The binder covers a mixed patch on its target, a SnoaL-like polyketide cyclase. Most of the patch is helical, with small residues set among charged ones, and the rest comprises a polar strand of glutamines and threonines and a short piece of loop. The binder is a 69-residue minibinder that meets this surface with four strands and their loops.

Target sequence: MHEDIGSLVRRFYEQLWNNWDDSAVEHTLASDFSFRGSLGQQTTGRSGWRAYRDHIRRGSSDFHNQIITLVTDGDQAAARLLYSGTHTGPLLDFPPTGRRFSYSGAAFFTAAAGLLTDAWVLGDLHDLRRQLAMNNSQ

Starting binder sequence: MRVVIEPKDPGGPYDYIYVEEERENIYDVVVFVGNSLGQYRVYAKSLEEAEEKALEAAKAFVEKLREAQ

Predicted starting complex, target first:
């Protein structure tokens, strides 16, 4: 009996992302996990994803993923996300301002053998870039 | 084992490089340059060798990005 994809997706965001918890990686992500993040960069494997996550952490040390809607069907899931954080480091080529930002995204997941094998995320980068640019002009 | 390589000079050709041992003698390398990311897997007998190969991968990635512009 494999862990259901809804539980995997919630652990992905709550532990791996929001708590920066590396100990949960091997029982959440497949070894060849394919990932596209909200900023549009793509990685392969657990280490690729972890590098991406830490890249985000460098730009926003309190970056937070909130699940707004989660729909599951078998080994597939889709989520609507609200991302937020404080702009504490370089992000999308904008220098840090210390100001808060938030933007929406959508994510699609696949699981196999009790692990997430794919996550494809599309973030509202137009909104994010507008906020970061506006904050930098002030 | 995971290390982060920062460029020696501010404004260097890459932002930083992650080097992580996946298993004995196999390292995953991720190079960040602005909004771009390059990912490589290298064979190395030591962390020092892995870092040397990571720096070479970063140089090649930066050159690739320059040619695309």
């Amino acid at each position: 009996m494999h862990e259901d994809i809804g539980s995997l997706v919630r652990r992905f965001y709550e532990q791996l992302w929001n708590n920066w918890d590396d100990s949960a990686v091997e029982h959440t992500l497949a070894s060849d996990f394919s990932f596209r993040g909200s900023l549009g960069q793509q990685t392969t494997g657990r280490s690729g994803w972890r590098a991406y996550r830490d890249h985000i952490r460098r730009g926003s040390s309190d970056f937070h993923n909130q699940i707004i809607t989660l729909v599951t069907d078998g080994d597939q899931a889709a989520a609507r996300l609200l991302y937020s954080g404080t702009h504490t480091g370089p992000l999308l080529d904008f220098p840090p301002t210390g100001r808060r930002f938030s933007y929406s995204g959508a994510a699609f997941f696949t699981a196999a053998a009790g692990l997430l094998t794919d996550a494809w995320v599309l973030g509202d980068l137009h909104d994010l870039r507008r906020q970061l640019a506006m904050n930098n002009s002030q | 084992m995971r290390v982060v390589i920062e460029p020696k000079d501010p404004g260097g050709p890459y932002d930083y490089i992650y080097v992580e041992e996946e298993r004995e003698n196999i390292y995953d390398v991720v190079v960040f340059v602005g909004n771009s990311l390059g990912q490589y897997r290298v064979y190395a007998k030591s962390l020092e060798e892995a870092e040397e190969k990571a720096l070479e991968a970063a140089k090649a990635f930066v050159e690739k990005l320059r040619e695309a512009q």

All structures and effects on binding described here are computed rather than measured. Each trial mutates the best design so far, called the parent, and its mutations are carried forward only if the variant becomes the new parent.

## Trial 1: p.Arg2Val + p.Glu6Asp

By the model's reckoning, the p.Arg2Val + p.Glu6Asp variant is a weaker binder than the parent. Binder Arg2 and Glu6 form salt bridges with target Asp54 and Arg58, respectively, whereas neither replacement keeps a lasting contact. Valine has no charge, and aspartate may be too short to reach. Binder Tyr16 also loses its hydrogen bond to target His55.

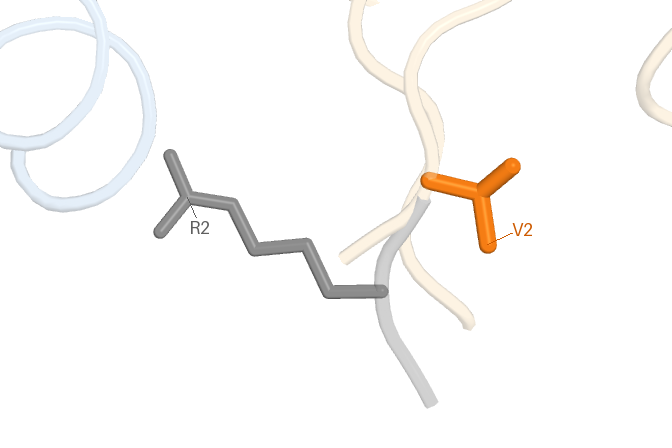
The p.Arg2Val site, with the old binder overlaid on the new pose, the old side chain gray and the new one orange; target residues, otherwise blue, are too distant to appear. These views use one predicted model apiece and draw its polar contacts as dashes; the text follows the consensus of the predictions, so the two can differ.

## Trial 2: p.Arg2Tyr + p.Phe32His

When introduced into this binder, p.Arg2Tyr + p.Phe32His is predicted to impair binding severely. In the parent, Arg2 pairs with target Asp54, and Phe32 rests against target Ala51 and His55. The variant cannot be placed reliably on the target. The lost charge, the more polar ring or both may be responsible.

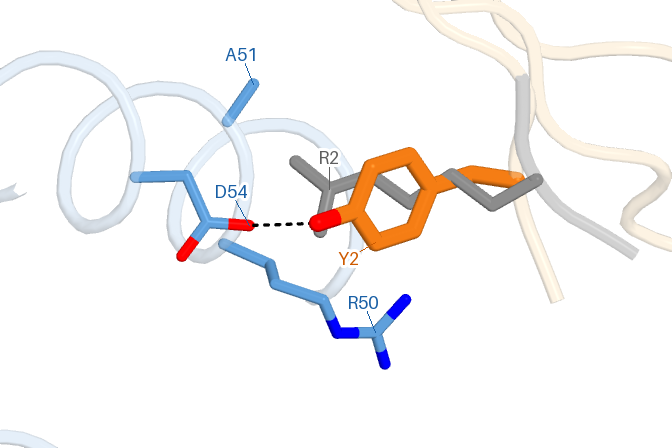
The p.Arg2Tyr mutation with target Arg50, Ala51 and Asp54.

## Trial 3: p.Ser36Asn

The binder carrying p.Ser36Asn roughly matches the parent in predicted binding. Serine and asparagine both only graze target Gln41, which suggests that exchanging these polar side chains in the fourth strand matters little.

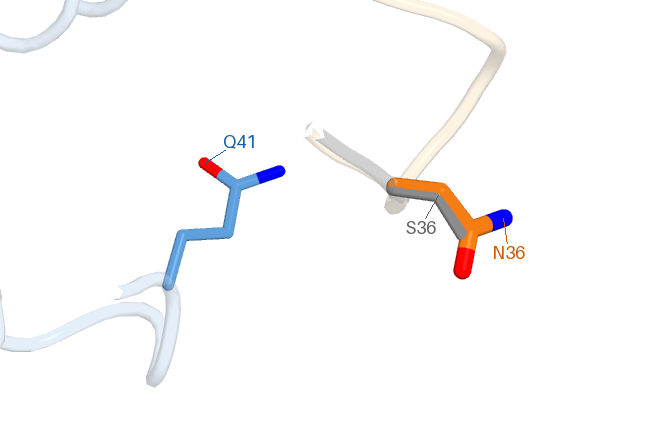
The p.Ser36Asn mutation with target Gln41.

## Trial 4: p.Tyr27Trp

All told, the p.Tyr27Trp variant is computed to bind more strongly, and it becomes the parent. Neither ring at this third-strand position makes sustained contact with the target. Elsewhere, binder Glu22 gains packing and a hydrogen bond with target Ser47, and binder Asp28 gains a hydrogen bond to the backbone of target Gly48. The larger ring may act indirectly by adjusting how the sheet sits.

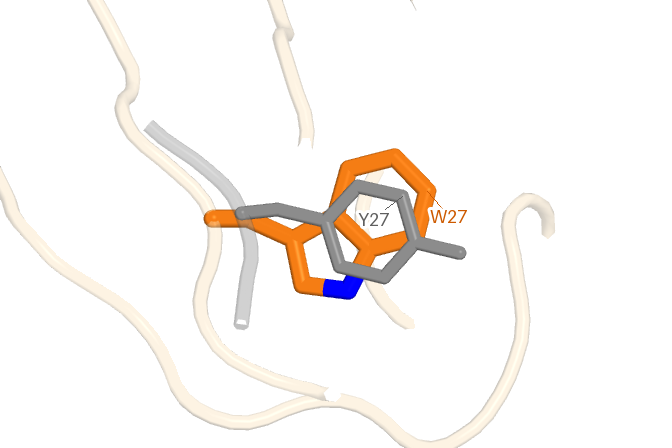
The p.Tyr27Trp mutation, with no target residue near enough to draw.

## Trial 5: p.Val30Ile

The p.Val30Ile variant's modelled grip on the target is about as tight as before. Isoleucine keeps valine's contact with target Ala51 and also reaches target Gly48, but binder Asp28 loses its hydrogen bond to that glycine's backbone. The gain and loss may cancel, and Val30 stays.

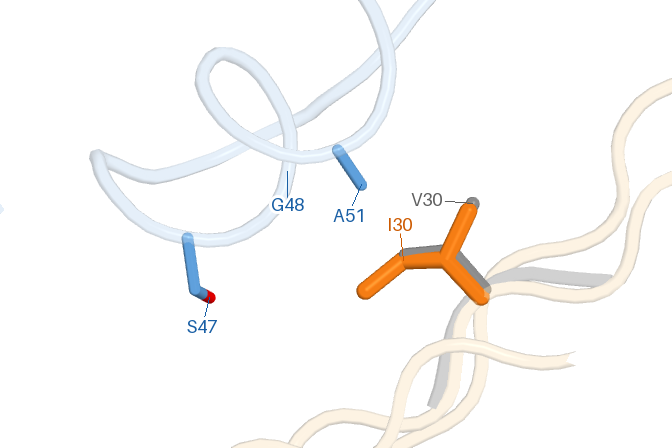
The p.Val30Ile mutation with target Ser47, Gly48 and Ala51.

## Trial 6: p.Tyr16Arg + p.Glu20Arg

The p.Tyr16Arg + p.Glu20Arg variant is expected to bind far less strongly. In the parent's second strand, Tyr16 lies against target His55 and Arg58, and Glu20 forms a salt bridge with target Arg50. No dependable bound structure emerges for the variant. Repulsion is plausible, since both mutations put positive charge beside target arginines.

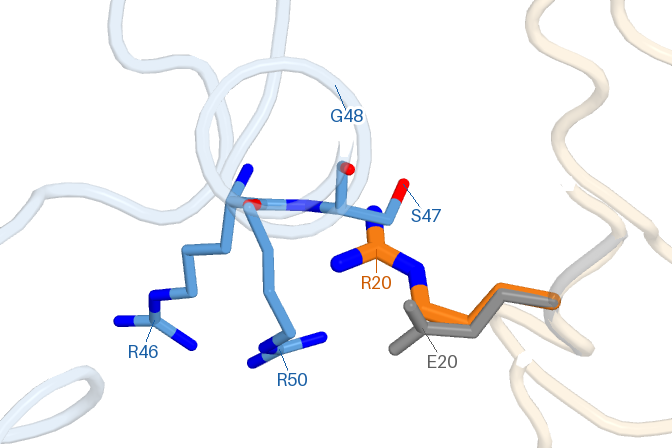
The p.Glu20Arg mutation, overlaid on the parent's pose, with target Arg46, Ser47, Gly48 and Arg50.

## Trial 7: p.Asn35Glu

By the model's reckoning, the p.Asn35Glu variant is about as good a binder as the parent. This loop residue keeps its backbone hydrogen bond to target Gln41 and its contact with target Leu92. Glutamate gains a salt bridge with target Arg129 but trades a hydrogen bond to target Asp93 for close like charges, perhaps offsetting the gain.

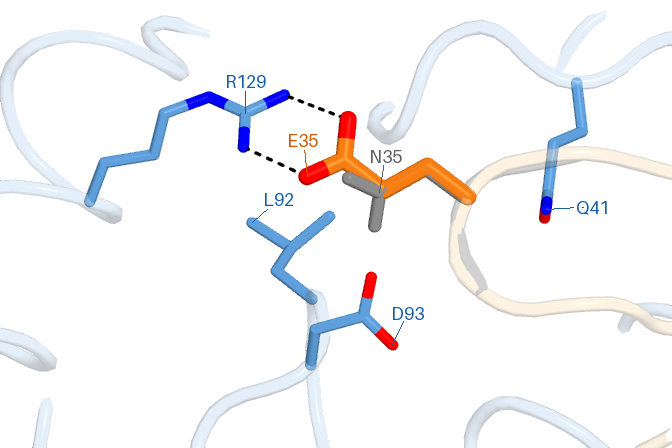
The p.Asn35Glu mutation with target Gln41, Leu92, Asp93 and Arg129.

## Trial 8: p.Tyr18Ala + p.Glu20Leu + p.Phe32Asp

Introducing p.Tyr18Ala + p.Glu20Leu + p.Phe32Asp greatly impairs predicted binding. The parent's Tyr18 and Phe32 both cover target Ala51, while its Glu20 pairs with target Arg50. The variant's placement is uncertain, but removing both rings and the salt bridge probably strips away much of the hold on the helix.

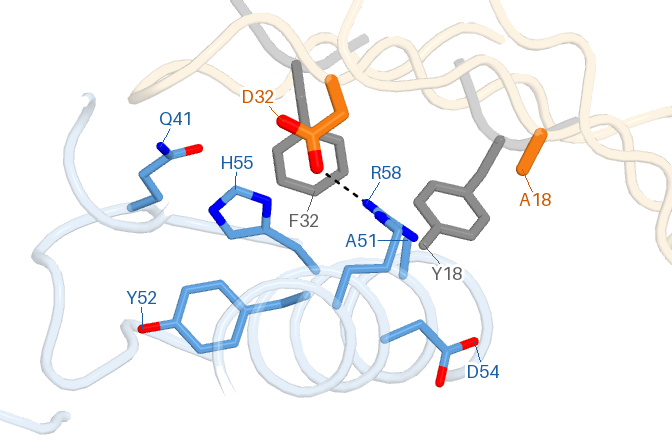
The p.Phe32Asp and p.Tyr18Ala mutations with target residues including Ala51, Asp54, His55 and Arg58.

## Trial 9: p.Glu20Tyr + p.Gly34Ser

The binder carrying p.Glu20Tyr + p.Gly34Ser falls far short of the parent in computed binding. Binder Tyr20 hydrogen-bonds to target Asp54 and the backbone of target Arg50 and Ala51, and binder Ser34 bonds to target Asp93. These additions apparently cannot repay the losses, which include the salt bridge to target Arg50 and the hydrogen bond from binder Tyr16 to target His55.

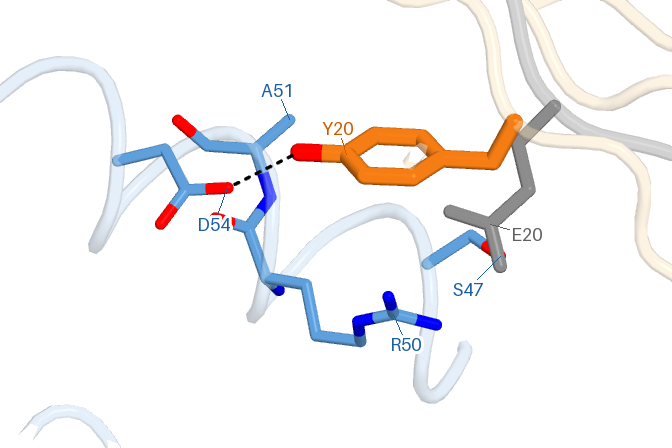
The p.Glu20Tyr mutation with target Ser47, Arg50, Ala51 and Asp54.

## Trial 10: p.Glu6Tyr + p.Glu20Gln + p.Asn35Val

All told, the p.Glu6Tyr + p.Glu20Gln + p.Asn35Val variant is predicted to bind much more weakly. Binder Gln20 still touches target Ser47, but replacing the glutamates removes the salt bridges to target Arg50 and Arg58. Binder Val35 retains only the backbone hydrogen bond to target Gln41. Lost charge pairing is a likely contributor, although no mutation is isolated.

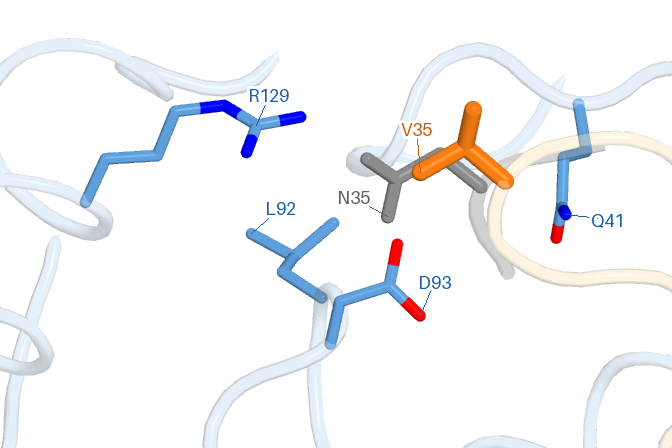
The p.Asn35Val mutation with target Gln41, Leu92, Asp93 and Arg129.

## Trial 11: p.Arg2Lys + p.Asp28Ala + p.Asn35Glu

The p.Arg2Lys + p.Asp28Ala + p.Asn35Glu variant's predicted grip is tighter than before, making it the new parent. Binder Lys2 preserves the salt bridge to target Asp54, and binder Glu35 adds one to target Arg129. Binder Ala28 gives up hydrogen bonds to target Ser47 and Gly48, while binder Glu20 gains one to that serine. Because p.Asn35Glu alone changes little, the benefit probably requires at least one of the other mutations.

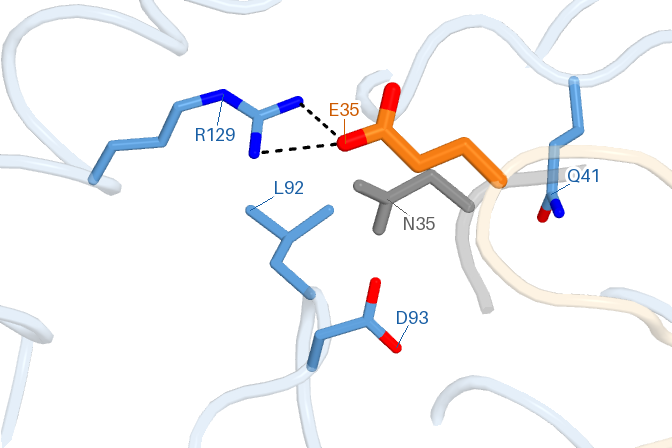
The p.Asn35Glu mutation among target Gln41, Leu92, Asp93 and Arg129.

## Trial 12: p.Gln39Asn

The p.Gln39Asn variant is expected to bind less strongly. Both amides at this fourth-strand position lie against target Thr43 and hydrogen-bond to the backbone of target Thr44. The contacts therefore do not explain the decline, though the shorter side chain may make them with poorer geometry.

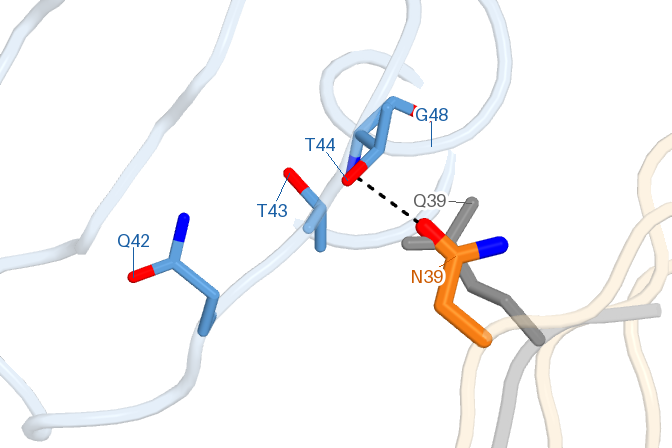
The p.Gln39Asn mutation with target Gln42, Thr43, Thr44 and Gly48.

## Trial 13: p.Tyr18Gln + p.Glu20Tyr + p.Val30Ala

By the model's reckoning, the p.Tyr18Gln + p.Glu20Tyr + p.Val30Ala variant is a far weaker binder than the parent. Binder Gln18 and Tyr20 make new hydrogen bonds to the helix, but the salt bridge to target Arg50 disappears, and binder Ala30 scarcely reaches target Ala51. The new bonds seem a poor substitute for charge pairing and nonpolar bulk.

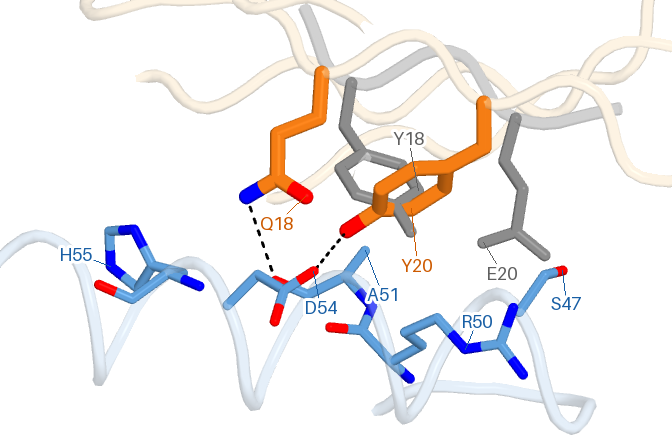
The p.Glu20Tyr and p.Tyr18Gln mutations with target Ser47, Arg50, Ala51, Asp54 and His55.

## Trial 14: p.Val4Arg + p.Tyr16Thr

When introduced into this binder, p.Val4Arg + p.Tyr16Thr has essentially no effect on predicted binding. Binder Thr16 loses the hydrogen bond to target His55 but still nestles against it and target Arg58. Binder Arg4 touches that arginine despite their like charges. New hydrogen bonds, from the binder's Asp15 backbone to target Arg58 and from its Tyr18 to the target's Asp54 backbone, may compensate.

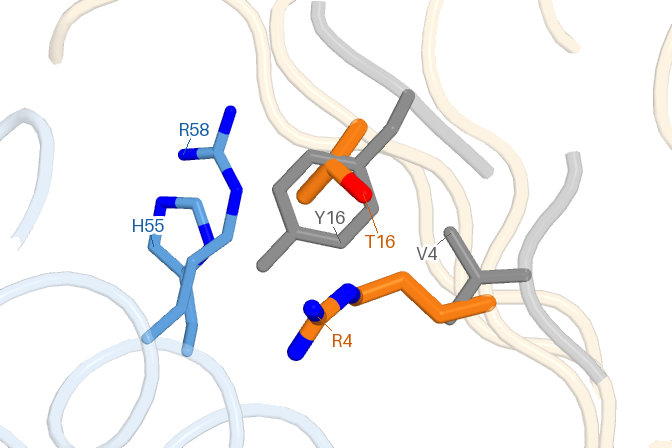
The p.Tyr16Thr and p.Val4Arg mutations with target His55 and Arg58.

## Trial 15: p.Gln39Gly

The binder carrying p.Gln39Gly greatly underperforms the parent in modelled binding. Glycine has no side chain to replace glutamine's contacts with target Thr43 and Thr44, and the variant has no well-defined bound position. Those contacts may anchor the binder, although flexible glycine could also destabilize its strand.

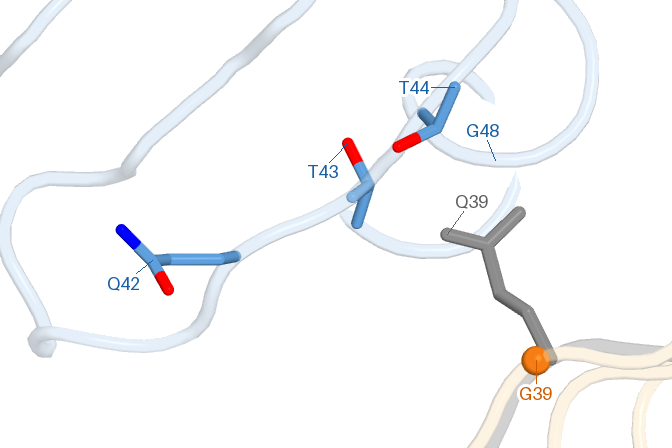
The p.Gln39Gly mutation with target Gln42, Thr43, Thr44 and Gly48.

## Trial 16: p.Tyr16Ile + p.Glu20Gln + p.Gln39His

All told, the p.Tyr16Ile + p.Glu20Gln + p.Gln39His variant is computed to bind far more weakly. The parent's side chains hydrogen-bond to target His55, Ser47 and Thr44, respectively, and its Glu20 also pairs with target Arg50. The variant's contacts cannot be assigned reliably, but disturbing the helix and strand sites together may be too much to tolerate.

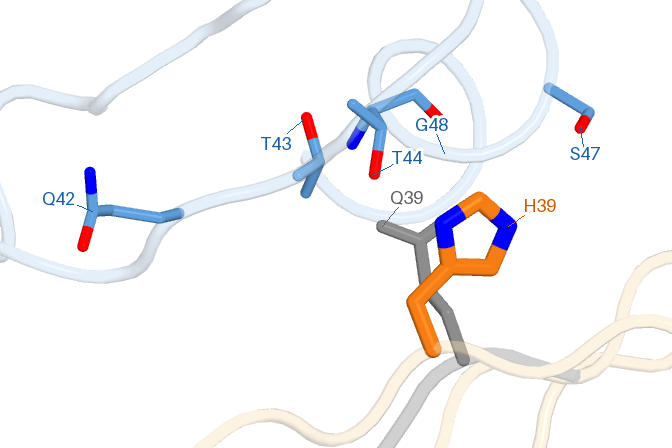
The p.Gln39His mutation with target Gln42, Thr43, Thr44, Ser47 and Gly48.

## Trial 17: p.Val4Thr + p.Tyr43Glu

The p.Val4Thr + p.Tyr43Glu variant's computed grip is tighter than before, and both mutations are kept. Binder Val4 only brushes target Arg58, and its threonine replacement has no persistent contact. Neither residue at binder position 43 steadily engages the target, so direct contacts leave the gain unexplained.

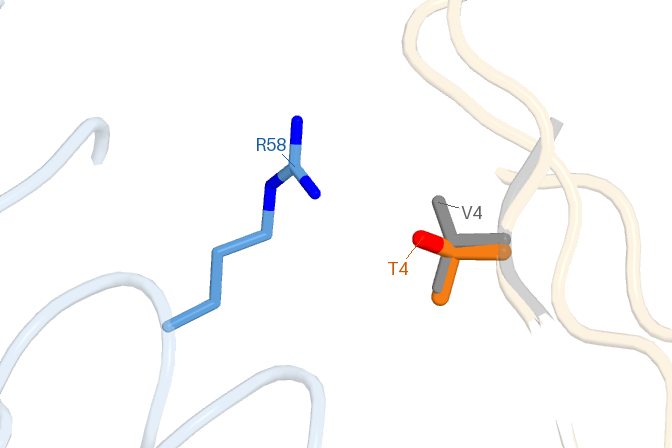
The p.Val4Thr mutation with target Arg58.

## The resulting design and the target's preferences

The best design carries p.Arg2Lys + p.Val4Thr + p.Tyr27Trp + p.Asp28Ala + p.Asn35Glu + p.Tyr43Glu. It is predicted to bind far better than the starting design, with a confidently modelled interface.

Final binder sequence: MKVTIEPKDPGGPYDYIYVEEERENIWAVVVFVGESLGQYRVEAKSLEEAEEKALEAAKAFVEKLREAQ

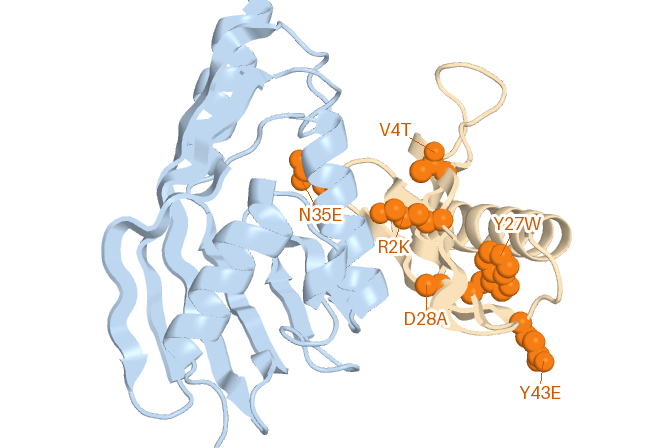
The whole final complex, with the target pale blue, the binder pale orange and the side chains that differ from the start as orange spheres.

The predictions favor glutamine at binder position 39, reaching target Thr43 and the Thr44 backbone; shortening or removing this side chain is enough to weaken modelled binding. They also favor glutamate at binder position 20, opposite target Ser47 and Arg50. Every variant lacking it fares far worse, although each carries other mutations. Further charge pairs link binder Lys2 to target Asp22 and Asp54, binder Glu6 to target Arg58, and binder Glu35 to target Arg129, though the last gives no clear gain alone.

Over target Ala51 and His55, the predictions favor aromatic and nonpolar cover, supplied by binder Tyr18, Phe32 and either valine or isoleucine at position 30. Binder position 16 accepts tyrosine or, alongside Arg4, threonine. Positions outside direct contact also merit attention, as binder Trp27 shows. The changes to avoid are truncating binder Gln39, neutralizing or reversing the acids that face the target's helical arginines and, judging from combined mutations, making the cover over target Ala51 smaller or more polar.